# Fitting a minibinder to a Single Cache domain protein

How can a small helical protein hold a surface that mixes hydrophobic side chains, glycine backbone and charged groups? Nonpolar patches call for a close fit, while polar groups generally need new partners when they lose contact with water. This is the problem posed by a site on a Single Cache domain-containing protein from Alcaligenaceae.

Target sequence: MTTRRNKWLSALLSGCAVLAVGTVQASSMVVSSEGAQAQISQQQQRVHQLLTKAVAHIRKNGPSAVNDFTHDPEFIDRDLYVYSLSPAGQMLSSGGWSAGLIGQNVLEETDDSGQPFFKQMLKKAKQDSEGSIEYYWFNPNDGQDEIKITYFEVVDGIVVAVGFFPGYPTEEQAKQMLELAVSEYFANPTLALRKFRNKQGEFRRQDQYVFVLDKAQRKVVLNPAFSENNDISVDDITDVQGQHFLRDMLEQASPNSIQAIDYWWLSPETRQVEHRRAFYQQVGDQVIAVGTNVFPGSEE

Starting minibinder, 84 residues: MMSAREFVREVIEEFLRRLRAGGEDSREVAREALQRLMDYGEGVDDDEDYALVVLAQNRVTGRLAGIPEERVIKTAENLLRHLE

Folding the sequences together gives this model.
Amino acid sequence: MTTRRNKWLSALLSGCAVLAVGTVQASSMVVSSEGAQAQISQQQQRVHQLLTKAVAHIRKNGPSAVNDFTHDPEFIDRDLYVYSLSPAGQMLSSGGWSAGLIGQNVLEETDDSGQPFFKQMLKKAKQDSEGSIEYYWFNPNDGQDEIKITYFEVVDGIVVAVGFFPGYPTEEQAKQMLELAVSEYFANPTLALRKFRNKQGEFRRQDQYVFVLDKAQRKVVLNPAFSENNDISVDDITDVQGQHFLRDMLEQASPNSIQAIDYWWLSPETRQVEHRRAFYQQVGDQVIAVGTNVFPGSEE
Amino acid sequence: MMSAREFVREVIEEFLRRLRAGGEDSREVAREALQRLMDYGEGVDDDEDYALVVLAQNRVTGRLAGIPEERVIKTAENLLRHLE
């Protein structure tokens, strides 16, 4: 049923309501790139809205109303759909391709990493009556199994679920983007920087993008998270926890290895704190980095 | 201009016709149907019309995800009935 290509971990999504500290620059907002980060936060809101609607529908109309999730466009919100499971693990309804599993017991289904995610979901549902889980699932947009984050709630003994694809490349893809960026910069810095700025280019993919720091000048050379290149000092930038992550990257970067750093960044577009991981390497006087969002339970 | 409902019906009917006729790789038939639905969906502004296109995508996608052909045929037939 499921094909395997990547490793990953399942987890509950945790709220990240952390107050912004006063050292964060107002110009950290990315005006023209309300891209993957804002989209992910909006998808989470849409998932919760659709899940609430689906639960209310069952409460009002009874258990047989789950059949509406399979064919009624009302329960499709663009790429989001609703599915439902019995307490025993039978697929009852699905607006997704798993409609082909209706009437089957899905407890033994696994994702690409061998995770029995339906069984795990049902176990969590018995304990808490609501929650979330992360697993690989076939995404028709890309023709590949991708990480899906699914929220669920129990109503009248039925598990009702809505998930979304955050649509992010893996950490391995972030490292591969960094390796290519380092190679391109080494060969021709001027051309590389133009490629890094290209919004339609290979160095910008949803929540992954290249940014560049100057080690000698201690300044940001290029960062798509900033609306313009206004002579920004790495010493002036902190995350919401007060970490000087850009300064630390300059001090720890090496030409001989890729290193990583985690930071927590307030998105101006979504007004949510996002957990970021940047992979970085020194090239001459520059530090080249690629950041990616880290989702709850992907590791820790 | 063909409505989303009319377009989806046409794509699903052709998908079913090709699967029932046999002689083709059913995964290739599904990929072609999915591509037609995705191309059409890029031009759809109405949310309800887009939702219908997504339902159709999800029915043909089952074959690519490994759902047996006979179950994919059944779910696609069920979608057509709900479009009537």

Every structure and outcome here reflects a computed view of the interface, not a laboratory measurement. Each step is compared with the working design, the best so far, and all replacements are in the binder.

## Step 1: I67Y/R71Y

Our model estimates that I67Y/R71Y greatly diminishes binding. Binder I67, in a loop, nestles against target W97, G100 and L101, while R71, on helix 4, hydrogen-bonds to the target's G100 backbone. The variant cannot be placed reliably. The rings may be too bulky, though neither replacement is tested alone, and both are discarded.

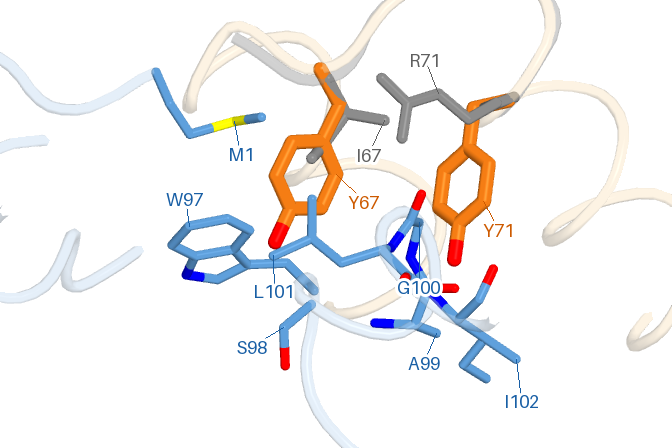
I67Y/R71Y laid onto the earlier pose near target W97, G100 and L101, with old side chains gray, new ones orange and target residues blue. Dashes in these pictures mark polar contacts in a single prediction; the description keeps to bonds found in a majority of the models.

## Step 2: R59L/L79I

If R59L/L79I is engineered into this binder, the target is expected to find it a much looser partner. Binder R59, on helix 3, hydrogen-bonds to the backbone of target T70 and G96, whereas binder L79 only grazes target H71. No dependable pose emerges. Leucine's side chain cannot form hydrogen bonds, which may contribute, and the pair is dropped.

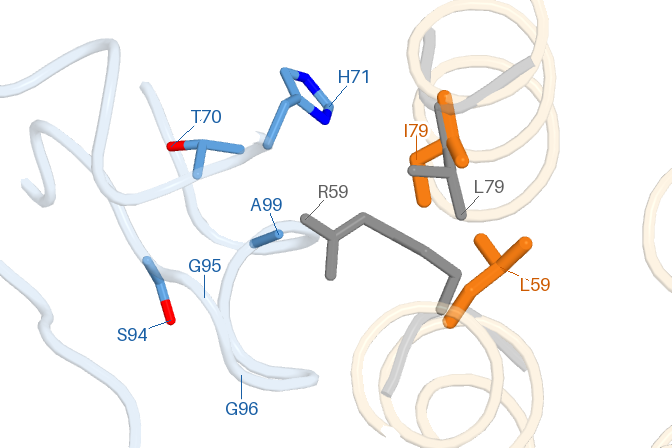
R59L/L79I laid onto the earlier pose near target T70, H71 and G96.

## Step 3: D47P/N58V

With D47P/N58V, predicted affinity falls sharply. On helix 3, D47 forms a salt bridge with target R78, and N58 hydrogen-bonds to the target's G95 backbone. The variant's placement is uncertain. Both replacements remove polar groups and proline can distort a helix, so either could be responsible. Neither is kept.

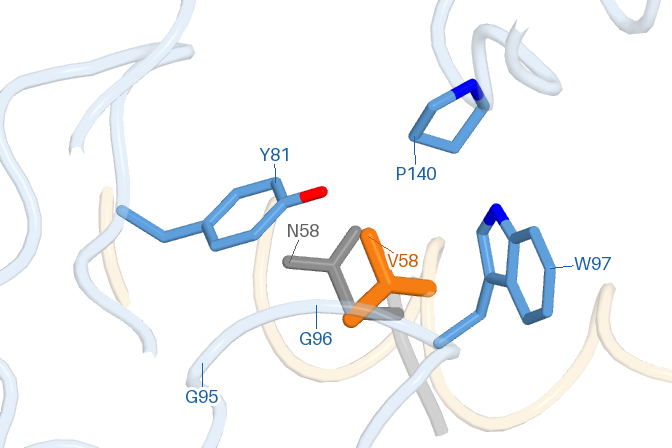
N58V beside target G95, G96 and W97.

## Step 4: L55E

Our model estimates that L55E weakens binding severely. Binder L55, on helix 3, rests on target P73, I76 and G95, and the variant finds no convincing pose. Burying a carboxylate against this nonpolar patch probably costs too much, so leucine stays.

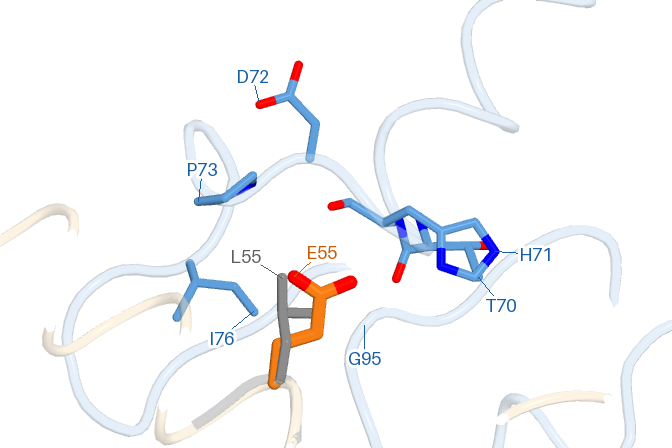
L55E laid onto the earlier pose near target P73, I76 and G95.

## Step 5: R59F

Built with R59F, the binder is predicted to be a looser partner. Phenylalanine lies against target T70, H71, G95, G96 and A99, but arginine's hydrogen bonds disappear. Binder L79 also gains contact with target H71, while binder L55 loses target P73. The new packing apparently cannot repay these losses, and arginine is retained.

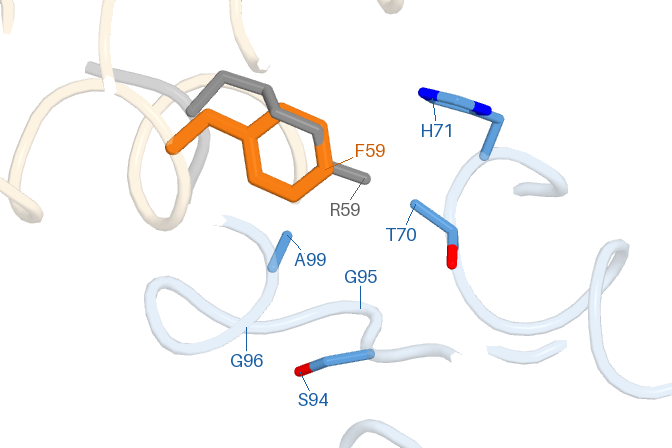
R59F among target T70, H71, G96 and A99.

## Step 6: N58D

With N58D, computed affinity falls steeply. Aspartate touches target G96 and W97 but lacks asparagine's hydrogen bond to the G95 backbone. The side chains are similar in size, so the likely cause is the exchange of a hydrogen-bond donor for a negative charge. The working design keeps N58.

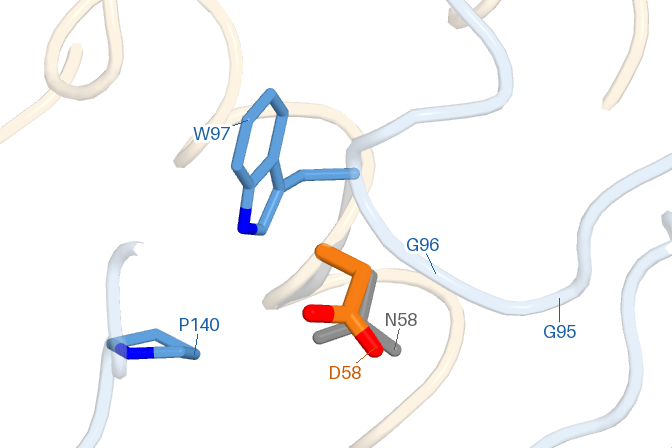
N58D near target G95, G96 and W97, with the old binder laid onto the new pose.

## Step 7: G62V/H82N

Our model estimates that G62V/H82N greatly reduces binding. Binder G62 just brushes target W97, and H82, on helix 4, leans on target H71. The variant has no trustworthy pose. Valine may crowd the tryptophan, or asparagine may give up useful packing, and both are set aside.

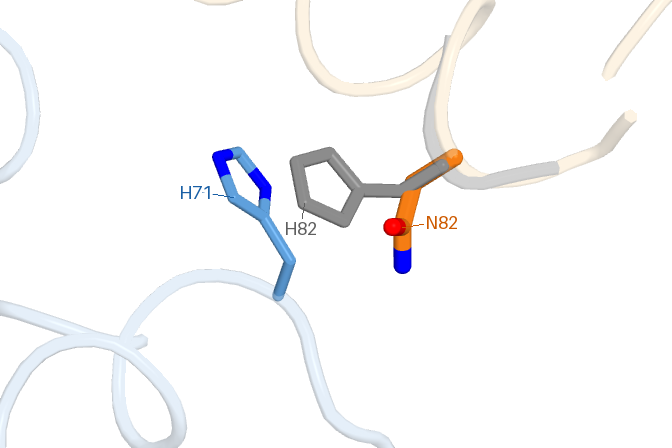
H82N laid onto the earlier pose beside target H71.

## Step 8: E48D

If E48D is introduced, the target is expected to find the binder an essentially unchanged partner. Either acid, on helix 3, only skims target P73, so shortening the side chain seems to sacrifice little. The working design is unaltered.

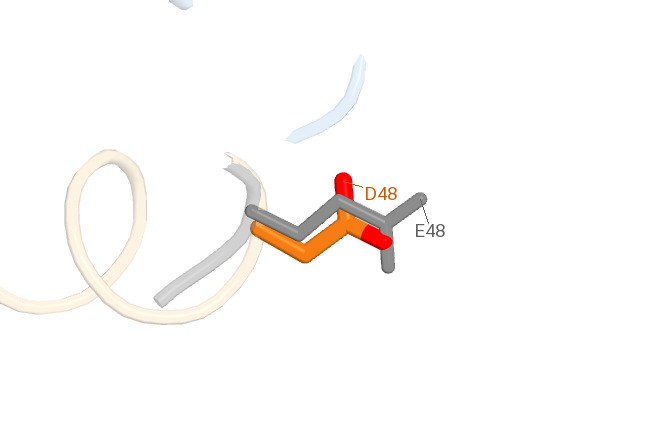
E48D, with no target residue near enough to be drawn.

## Step 9: E48Y/G66N

With E48Y/G66N, predicted affinity rises. Tyrosine settles against target P73, which glutamate hardly reached, while binder loop position 66 has no lasting target contact before or after. Binder R59 gains a hydrogen bond to the target's S94 backbone, and binder T61 loses target F138. Aromatic rings pair well with proline, a plausible explanation, although G66N may also contribute. Both enter the working design.

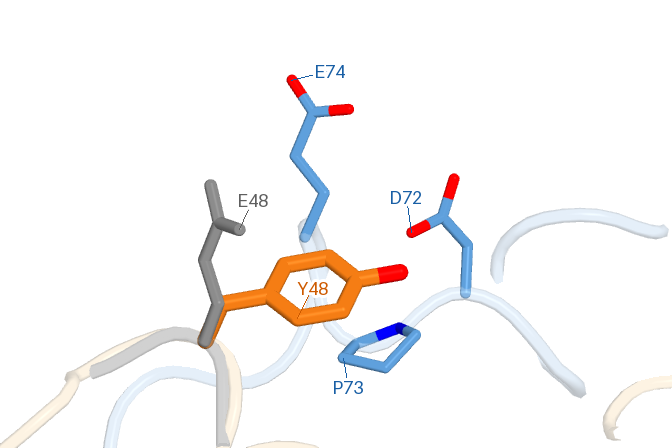
E48Y near target D72, P73 and E74, with the old binder laid onto the new pose.

## Step 10: L34Q/M38N

Our model estimates that L34Q/M38N diminishes binding drastically. These helix 2 residues touch target P140 and N141 in the starting design but have no steady target contact in the working design. Contacts therefore do not explain why the variant lacks a reliable pose. The hydrophobic side chains may support the binder's own fold, and they stay.

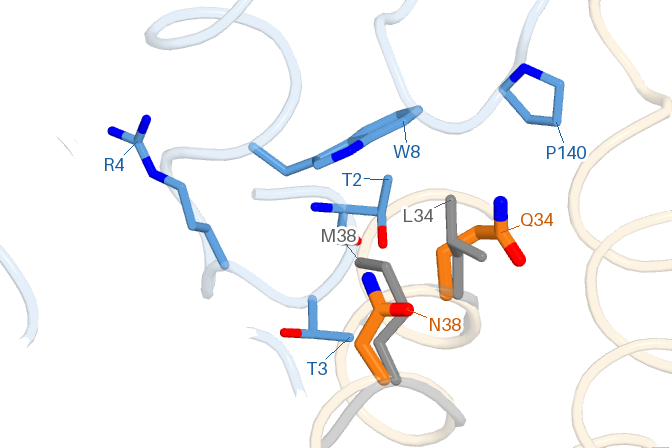
L34Q/M38N laid onto the earlier pose near target T3, W8 and P140.

## Step 11: G41S/E42D

Given G41S/E42D, the binder is predicted to be a tighter partner. On helix 2, G41 grazes target N198, while E42 touches target T3, makes a backbone hydrogen bond with N198 and lies near the like-charged E202. Neither new residue holds a steady target contact, but binder T61 now meets target W97 and F138. Relief of repulsion may let the binder seat better. Both replacements are carried forward.

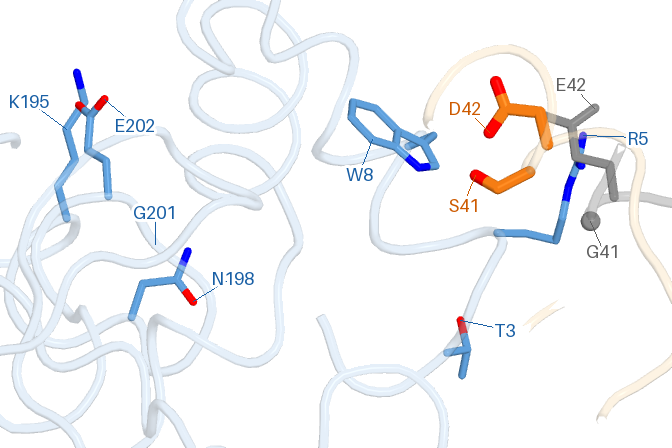
G41S/E42D with target T3, N198 and E202.

## Step 12: N78E

With N78E, modelled affinity rises. On helix 4, asparagine scarcely reaches target H71, whereas the longer glutamate lies against it. Binder R59 also gains a hydrogen bond to H71, and binder R71 gains packing against target G100. Glutamate may help position the histidine for R59, and it joins the working design.

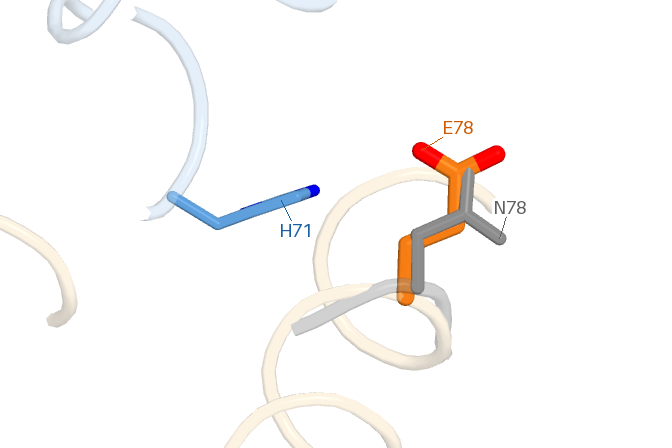
N78E beside target H71.

## Step 13: R59K/I67M

Our model estimates that R59K/I67M diminishes binding. Lysine keeps the hydrogen bond to the target's T70 backbone but loses those to G96 and H71. Methionine preserves isoleucine's contacts with target W97, G100 and L101. The loss of arginine's branched donor group is thus the likelier cause, though it is not isolated. The pair is rejected.

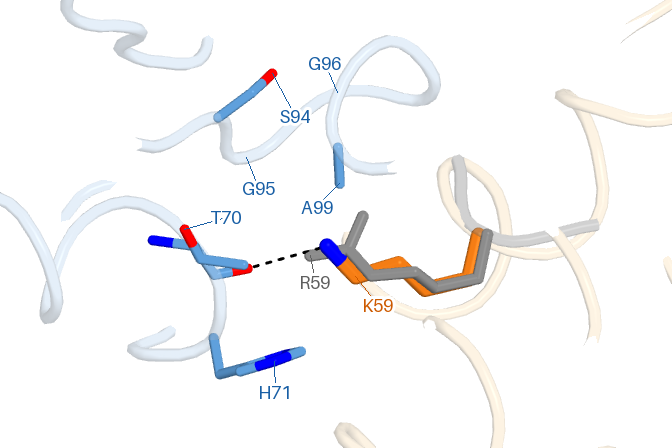
R59K near target T70, H71 and G96.

## Step 14: A51W/R71N

If A51W/R71N is built in, the target is expected to find the binder a far looser partner. On helix 3, tryptophan retains alanine's contacts with target P73 and I76 and extends to E74 and D77. Binder N71 hydrogen-bonds to the target's G100 backbone but loses arginine's packing and hydrogen bond with Q104. Binder R59 also loses its bond to target G96, and binder E78 leaves target H71. The large ring may shift the binder, or the loss at Q104 may matter more. Neither replacement is kept.

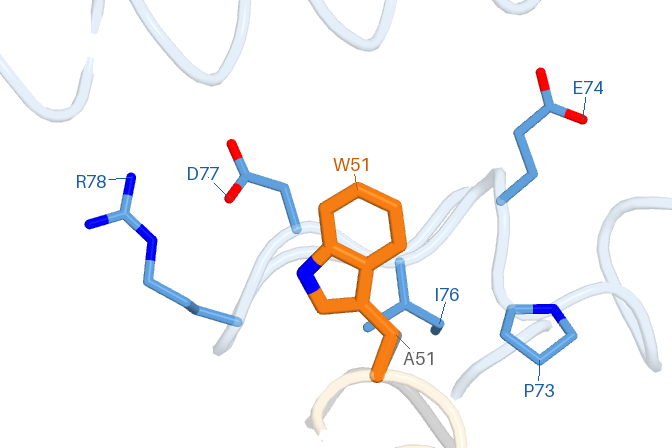
A51W among target P73, E74, I76 and D77.

## The resulting design

The best design is that of step 12. It carries G41S/E42D/E48Y/G66N/N78E, has a confidently modelled interface and is predicted to bind far better than the start.

Final sequence: MMSAREFVREVIEEFLRRLRAGGEDSREVAREALQRLMDYSDGVDDDYDYALVVLAQNRVTGRLANIPEERVIKTAEELLRHLE

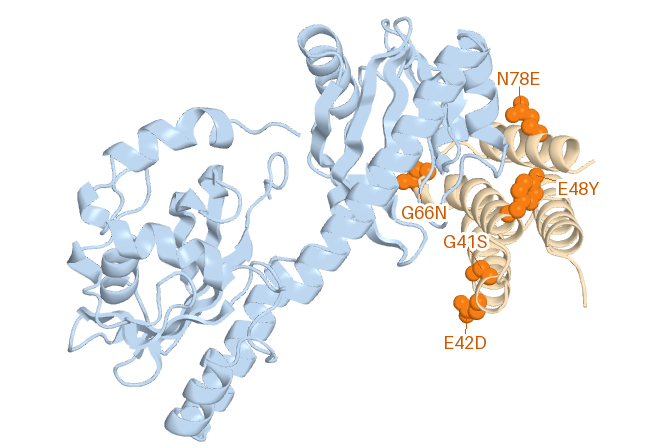
The whole final complex, with the target pale blue, the binder pale orange and side chains that differ from the start as orange spheres.

## What this target wants from a binder

The predictions favor an interface centered on binder helix 3, with nonpolar A51, V54 and L55 covering the target's P73/I76 patch. Next to them, they favor hydrogen-bond donors: asparagine at 58 for the target's G95 backbone, and arginine at 59 for target T70, G96 and H71. Binder T61, L64, A65 and I67 cover the region around target W97 and F138, while binder R71 reaches target Q104.

At the edges, the predictions favor glutamate at 78 against target H71. Tyrosine at 48 and the S41/D42 pair also appear useful, though this evidence comes from paired replacements.

They disfavor acids at binder positions 55 and 58, and phenylalanine at 59. Paired replacements further suggest avoiding leucine or lysine at 59, added bulk at 51, 62 and 67, and polar residues at 34 and 38.